# Mutating a nanobody against a bacterial radical SAM protein

The starting design is a 113-residue nanobody, modelled against a helical patch and neighbouring loop of a bacterial radical SAM protein. All structures and binding effects here are computed rather than measured, so they may be mistaken.

Target sequence: MAMIVDEQKLHTIIARPEPLPEPGTLSRAGKVFFVGGNLPVHETLETMFESFSMESTDLFHLSFGTHDDFFRGEEMARQIKKNFNVRLMGKIPYPAPAHTIERAYAAGVDMLDISAADMDSASPDERRSVRQDFRDSLAAAVRLLPRWSTASTLVLGAEPPATVMNDIDILLNAGVVPLVTLTTSASPYRSGDVAAVFAHLGSGWERHHATMKPFLPLISLTTPLVLAEKAGRLQSVINRIHDRHLLATSDLRRHLRVVPAKDSLDSAGL

Starting nanobody: DVQLVESGGGLVQPGGSLRLSCAASESISNVKILAWYRQGPGEQRELVAVISRSGLTAYADSVKGRFTISRDNAKNMVYLLMSNLRPEDTAVYYCNRKDGTPWGQGTQVTVSS

Numbering is sequential along each chain, with no antibody scheme. The binder's I33, V50, S52, L56 and A58 surround target F49, while binder S52 and S54 hydrogen-bond to target N83. Binder K32 reaches the target backbone at K81 and F84, and framework K64 forms a salt bridge with target E50.

## I33→M

Q: Binder I33, in CDR1, rests against target F49 and F52. What does methionine do here?

A: The variant ranks better and becomes the best design so far. M33 touches the same rings, and binder L47 gains contact with target M54, though binder K32 loses its hydrogen bond to target F84. A flexible, unbranched chain may settle more easily against the rings.

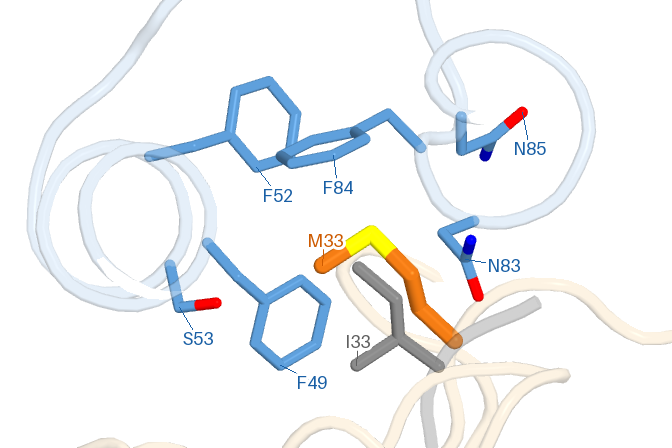
I33→M near target F49 and F52, with the old side chain gray, the new one orange and target residues blue. Here and below, any dashes link polar atoms that lie close in one sampled model; only those that persist from model to model count as bonds in the text.

## R53→Y

Q: Binder R53, in CDR2, lies along target K82. How does tyrosine compare?

A: The predicted effect is negative, so R53 stays. Y53 still touches K82, and the contacts alone do not explain the drop.

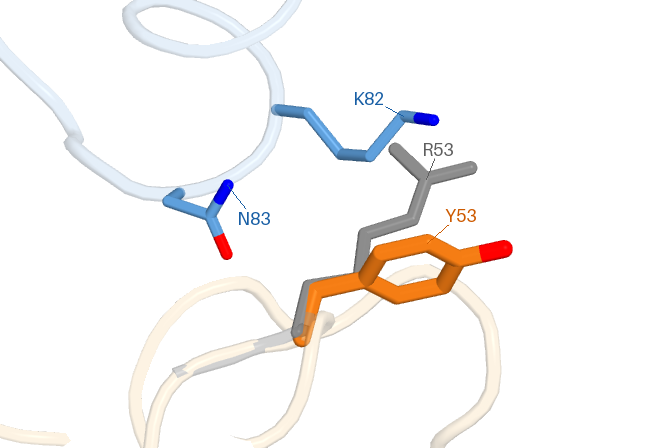
R53→Y beside target K82 and N83.

## I51→D

Q: Binder I51, in CDR2, only grazes target F49. What happens with aspartate?

A: By the model, the variant is far less likely to bind, and it has no reliable placement on the target. This position usually faces a nanobody's core, so a buried charge could unsettle CDR2. I51 is kept.

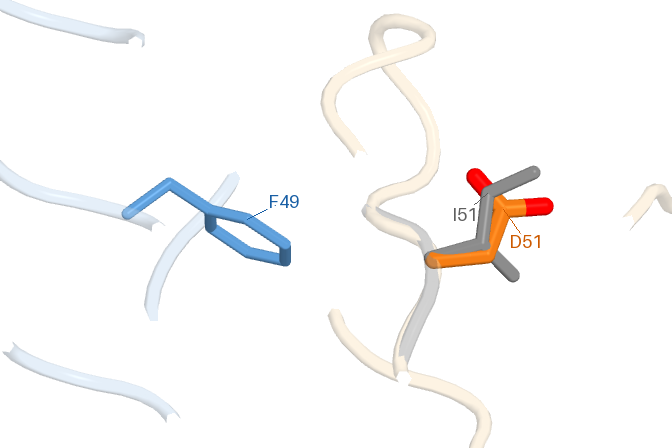
I51→D near target F49, overlaid on the earlier pose.

## S54→Q

Q: Binder S54, in CDR2, hydrogen-bonds to target N83 through both side chain and backbone. What if it becomes glutamine?

A: The variant ranks far worse and is dropped. The model cannot dock it with confidence. Glutamine is also polar, but it may be too long for the close approach to N83.

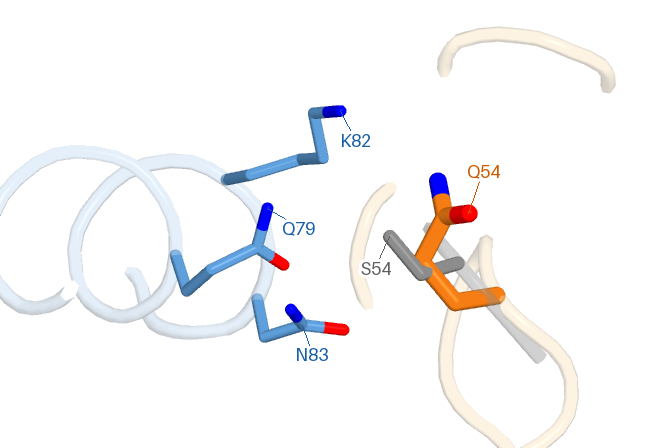
S54→Q near target Q79, K82 and N83.

## R53→Q

Q: What follows when binder R53, resting on target K82, becomes glutamine?

A: The modelled interaction gets much weaker, and arginine remains. Q53 hardly reaches K82, binder K32 loses contact with that lysine, and binder S54 loses its backbone bond to target N83. Arginine's long, flexible chain may brace this region in a way that neither glutamine nor tyrosine matches.

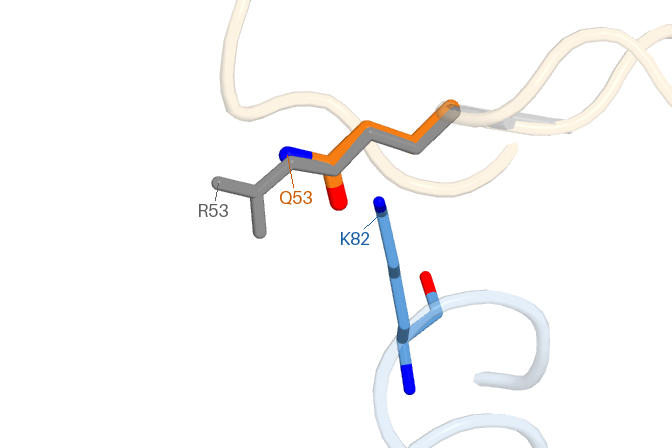
R53→Q beside target K82.

## S52→T and L56→T

Q: In CDR2, binder S52 touches target F49 and hydrogen-bonds to N83, while binder L56 covers target L45, E46, F49 and N83. How do threonines fare at both positions?

A: The pair is far inferior by the score and is discarded. No dependable pose emerges. An extra methyl might crowd position 52, and a shorter, polar residue at 56 might leave hydrophobic surface uncovered, but their effects cannot be separated.

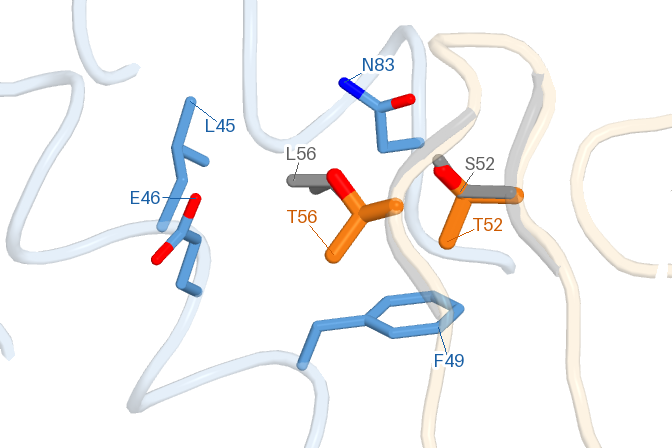
S52→T and L56→T near target L45, E46, F49 and N83, overlaid on the earlier pose.

## L56→F

Q: Binder L56 sits against target L45, E46, F49 and N83. What does phenylalanine do in its place?

A: The predicted effect is positive, and F56 joins M33 in the best design so far. The ring keeps leucine's partners and also reaches target H42. Its broader face probably covers more of the helix.

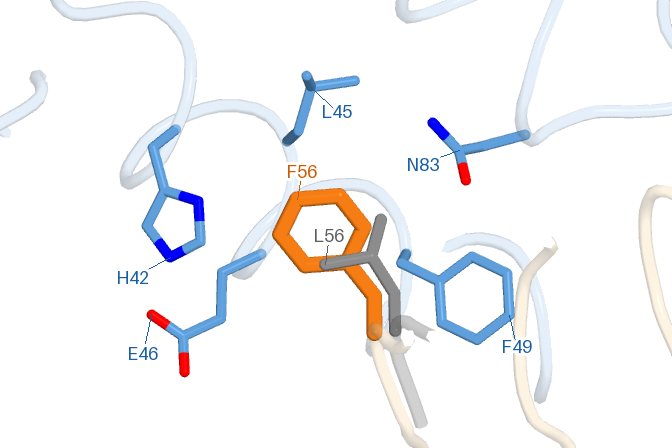
L56→F among target H42, L45, E46, F49 and N83.

## S54→D

Q: Binder S54 hydrogen-bonds to target N83, close to target K82. How does aspartate compare?

A: It ranks worse, so serine stays. D54 keeps the bonds to N83 and adds a salt bridge with K82, while binder K32 loses a contact with N83. The new charge pair may not repay the cost of stripping water from a larger, charged group.

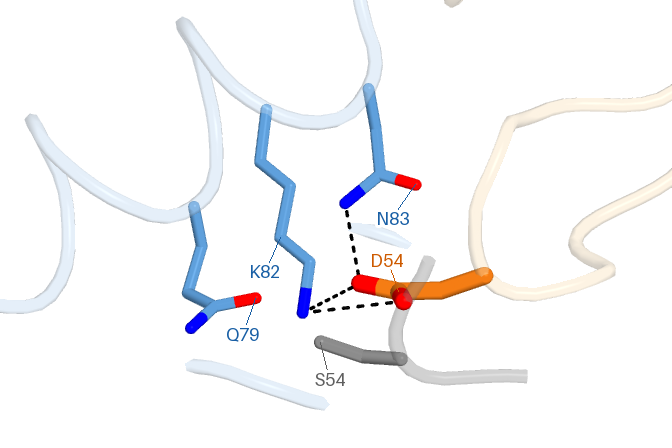
S54→D near target Q79, K82 and N83.

## S52→T and S54→T

Q: Binder S52 and S54 both hydrogen-bond to target N83, and S52 also touches target F49. What if both become threonine?

A: The model finds this variant much less likely to bind and gives it no trustworthy pose. Threonine retains the hydroxyl, so its added methyl may be the difficulty at either site or both. The serines are kept.

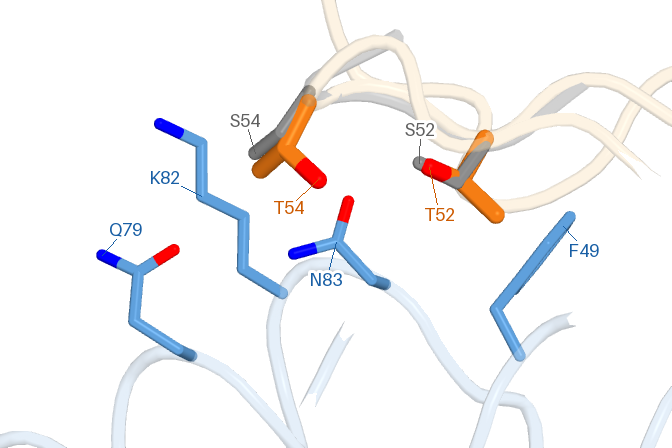
S52→T and S54→T near target F49, K82 and N83, overlaid on the earlier pose.

## M33→Q and G55→D

Q: Binder M33 touches target F49 and F52, while binder G55, in CDR2, has no lasting target contact. What comes of glutamine at 33 with aspartate at 55?

A: The variant is superior by the score, and both mutations enter the best design so far. Q33 gives up target F52, stays against F49 and hydrogen-bonds to the backbone of target N83. Binder K32 loses its contact with N83, and D55 makes no consistent contact. The new bond is a plausible reason, but D55 could also help indirectly, so neither mutation gets sole credit.

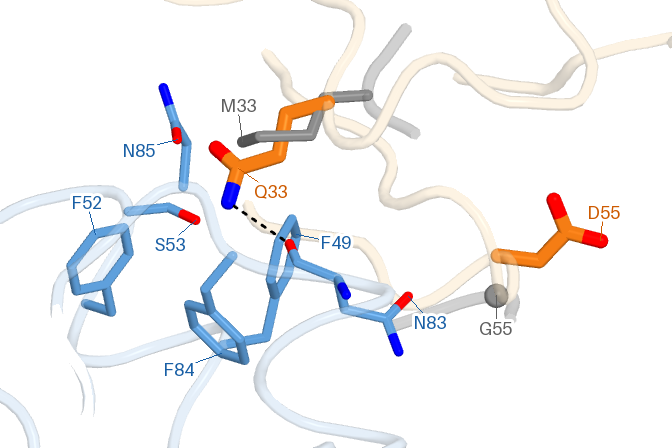
M33→Q and G55→D, with target F49, F52 and N83.

## S54→G and A58→Q

Q: Binder S54 bonds to target N83, and binder A58, in CDR2, touches target F49 and E50. How does glycine at 54 with glutamine at 58 fare?

A: The modelled interaction gets weaker, and neither mutation is kept. G54 holds N83 by its backbone alone, and binder R53 loses a backbone bond to that residue. Q58 keeps F49, leaves E50 and hydrogen-bonds to target S53. Looser bonding around N83 may outweigh that gain, though either mutation could be responsible.

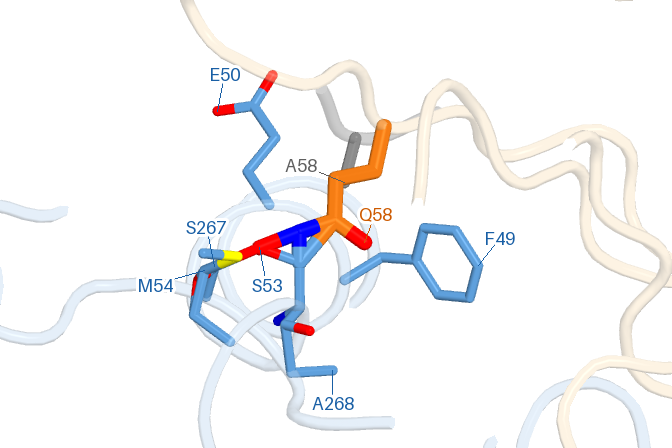
A58→Q near target F49, E50 and S53.

## Q33→I and S54→A

Q: Binder Q33 touches target F49 and bonds to the backbone of target N83, which binder S54 also holds. What happens with isoleucine at 33 and alanine at 54?

A: This variant ranks far worse and is set aside. I33 touches target F49 and F52, binder K64 pairs with target E50, and binder K98 meets target S53. However, the side chains at 33 and 54 no longer bond to N83, nor does the backbone of binder R53. Those combined losses probably explain the fall.

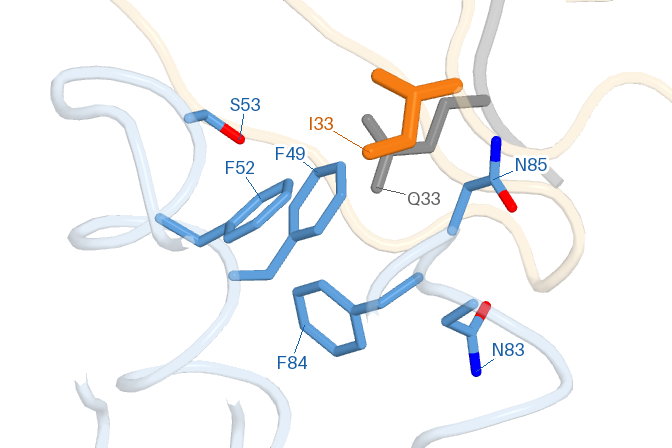
Q33→I near target F49, F52 and N83.

## Q33→L

Q: Binder Q33 lies against target F49 and bonds to the N83 backbone. What does leucine do here?

A: The predicted effect is negative, so glutamine stays. L33 keeps F49 but cannot make the hydrogen bond, and a salt bridge between binder K64 and target E50 does not make up the difference. With D55 unchanged, this suggests that glutamine's amide is useful in itself.

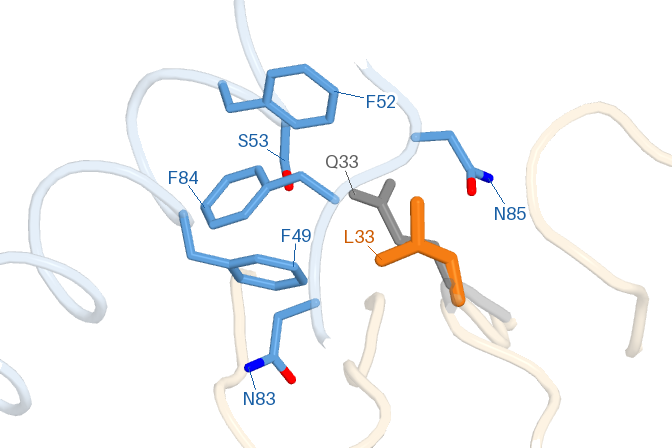
Q33→L near target F49, F52 and N83.

## K32→D

Q: Binder K32, in CDR1, bonds to the target backbone at K81 and F84 and touches K82 and N85. What does reversing its charge with aspartate do?

A: The variant is less likely to bind, by the model, and K32 is retained. D32 touches target N83, F84 and N85 and bonds to the N85 backbone, but lysine's bonds are gone. A long, positive side chain probably suits the backbone carbonyls at this helix end better.

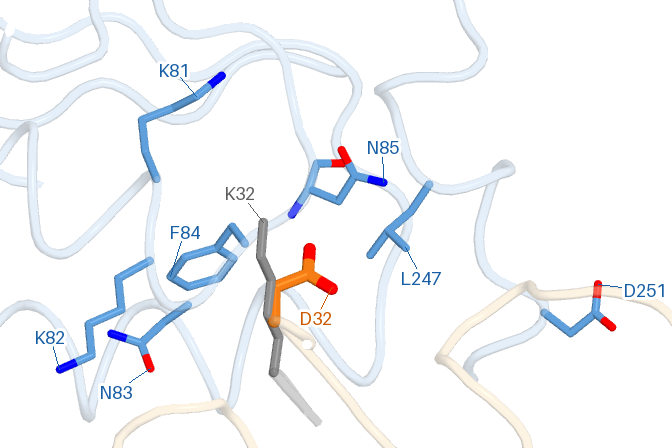
K32→D near target K81, K82, N83, F84 and N85.

## I51→L and F56→L

Q: Binder I51 just brushes target F49, while binder F56 spans target H42, L45, E46, F49 and N83. What if both become leucine?

A: The variant ranks about the same, and the best design so far is unchanged. L51 still only skims F49, and L56 keeps L45, E46 and F49 but loses H42 and N83. Unlike aspartate, leucine at 51 presumably preserves the core. It may offset a loss at 56, or the ring may matter less in this design.

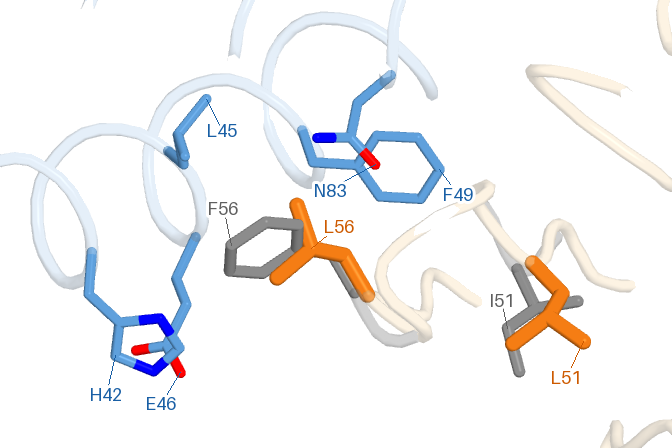
I51→L and F56→L, with target H42, L45, E46, F49 and N83.

## S52→Q and F56→M

Q: Binder S52 touches target F49 and bonds to N83, and binder F56 covers the nearby helix. How does glutamine at 52 with methionine at 56 fare?

A: The pair is far inferior by the score and is not kept. The nanobody shifts to another pose, where Q52 bonds to the backbone of target F52, E55 and T57, and M56 meets target D58 and V86. Glutamine may not fit serine's space, but methionine's part is unknown.

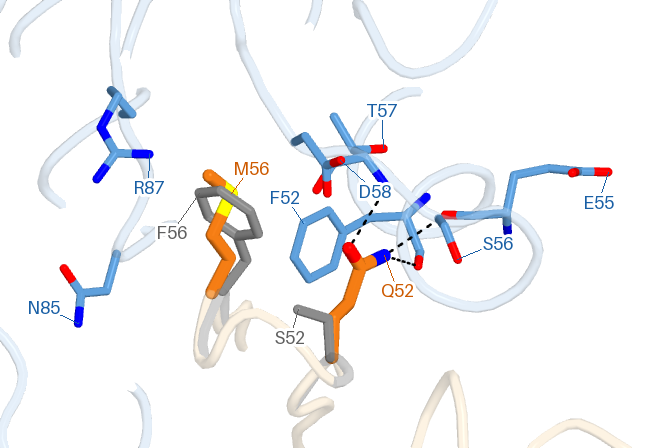
S52→Q and F56→M near target F52, E55, T57 and D58, with the old binder overlaid on the new pose.

## The resulting design

The best design overall carries I33→Q, G55→D and L56→F. It ranks far better than the start, and its interface is predicted with confidence.

Final nanobody: DVQLVESGGGLVQPGGSLRLSCAASESISNVKQLAWYRQGPGEQRELVAVISRSDFTAYADSVKGRFTISRDNAKNMVYLLMSNLRPEDTAVYYCNRKDGTPWGQGTQVTVSS

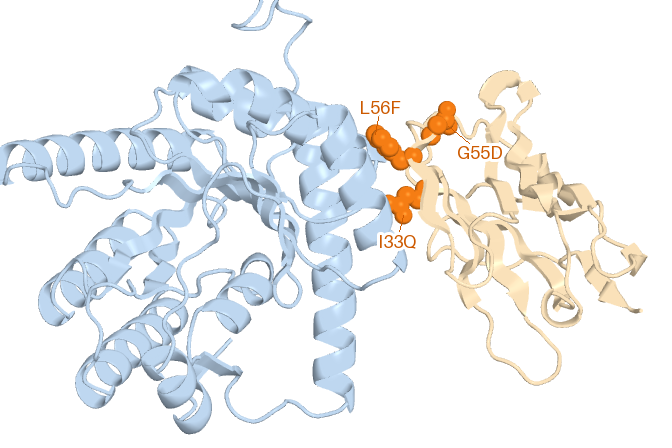
The final complex, with the target pale blue, the binder pale orange and side chains that differ from the start as orange spheres.

## What this target wants

The predictions favor a binder that covers target F49 and surrounds target N83 with hydrogen bonds. On the binder, that means small serines at 52 and 54, and glutamine at 33 to touch F49 while reaching the N83 backbone. Position 56 suits a large hydrophobic side chain, with phenylalanine preferred when changed alone. Long, positive K32 and R53 suit the helix end around target K82, and position 51 should stay hydrophobic. D55 is carried along, but its own value is untested.

The predictions disfavor a charge at 51, aspartate at 32, and tyrosine or glutamine at 53. Every variant that replaces S52 or S54 ranks worse, although S52 is never changed alone. Extra salt bridges do not rescue the variants that disturb the contacts around target N83.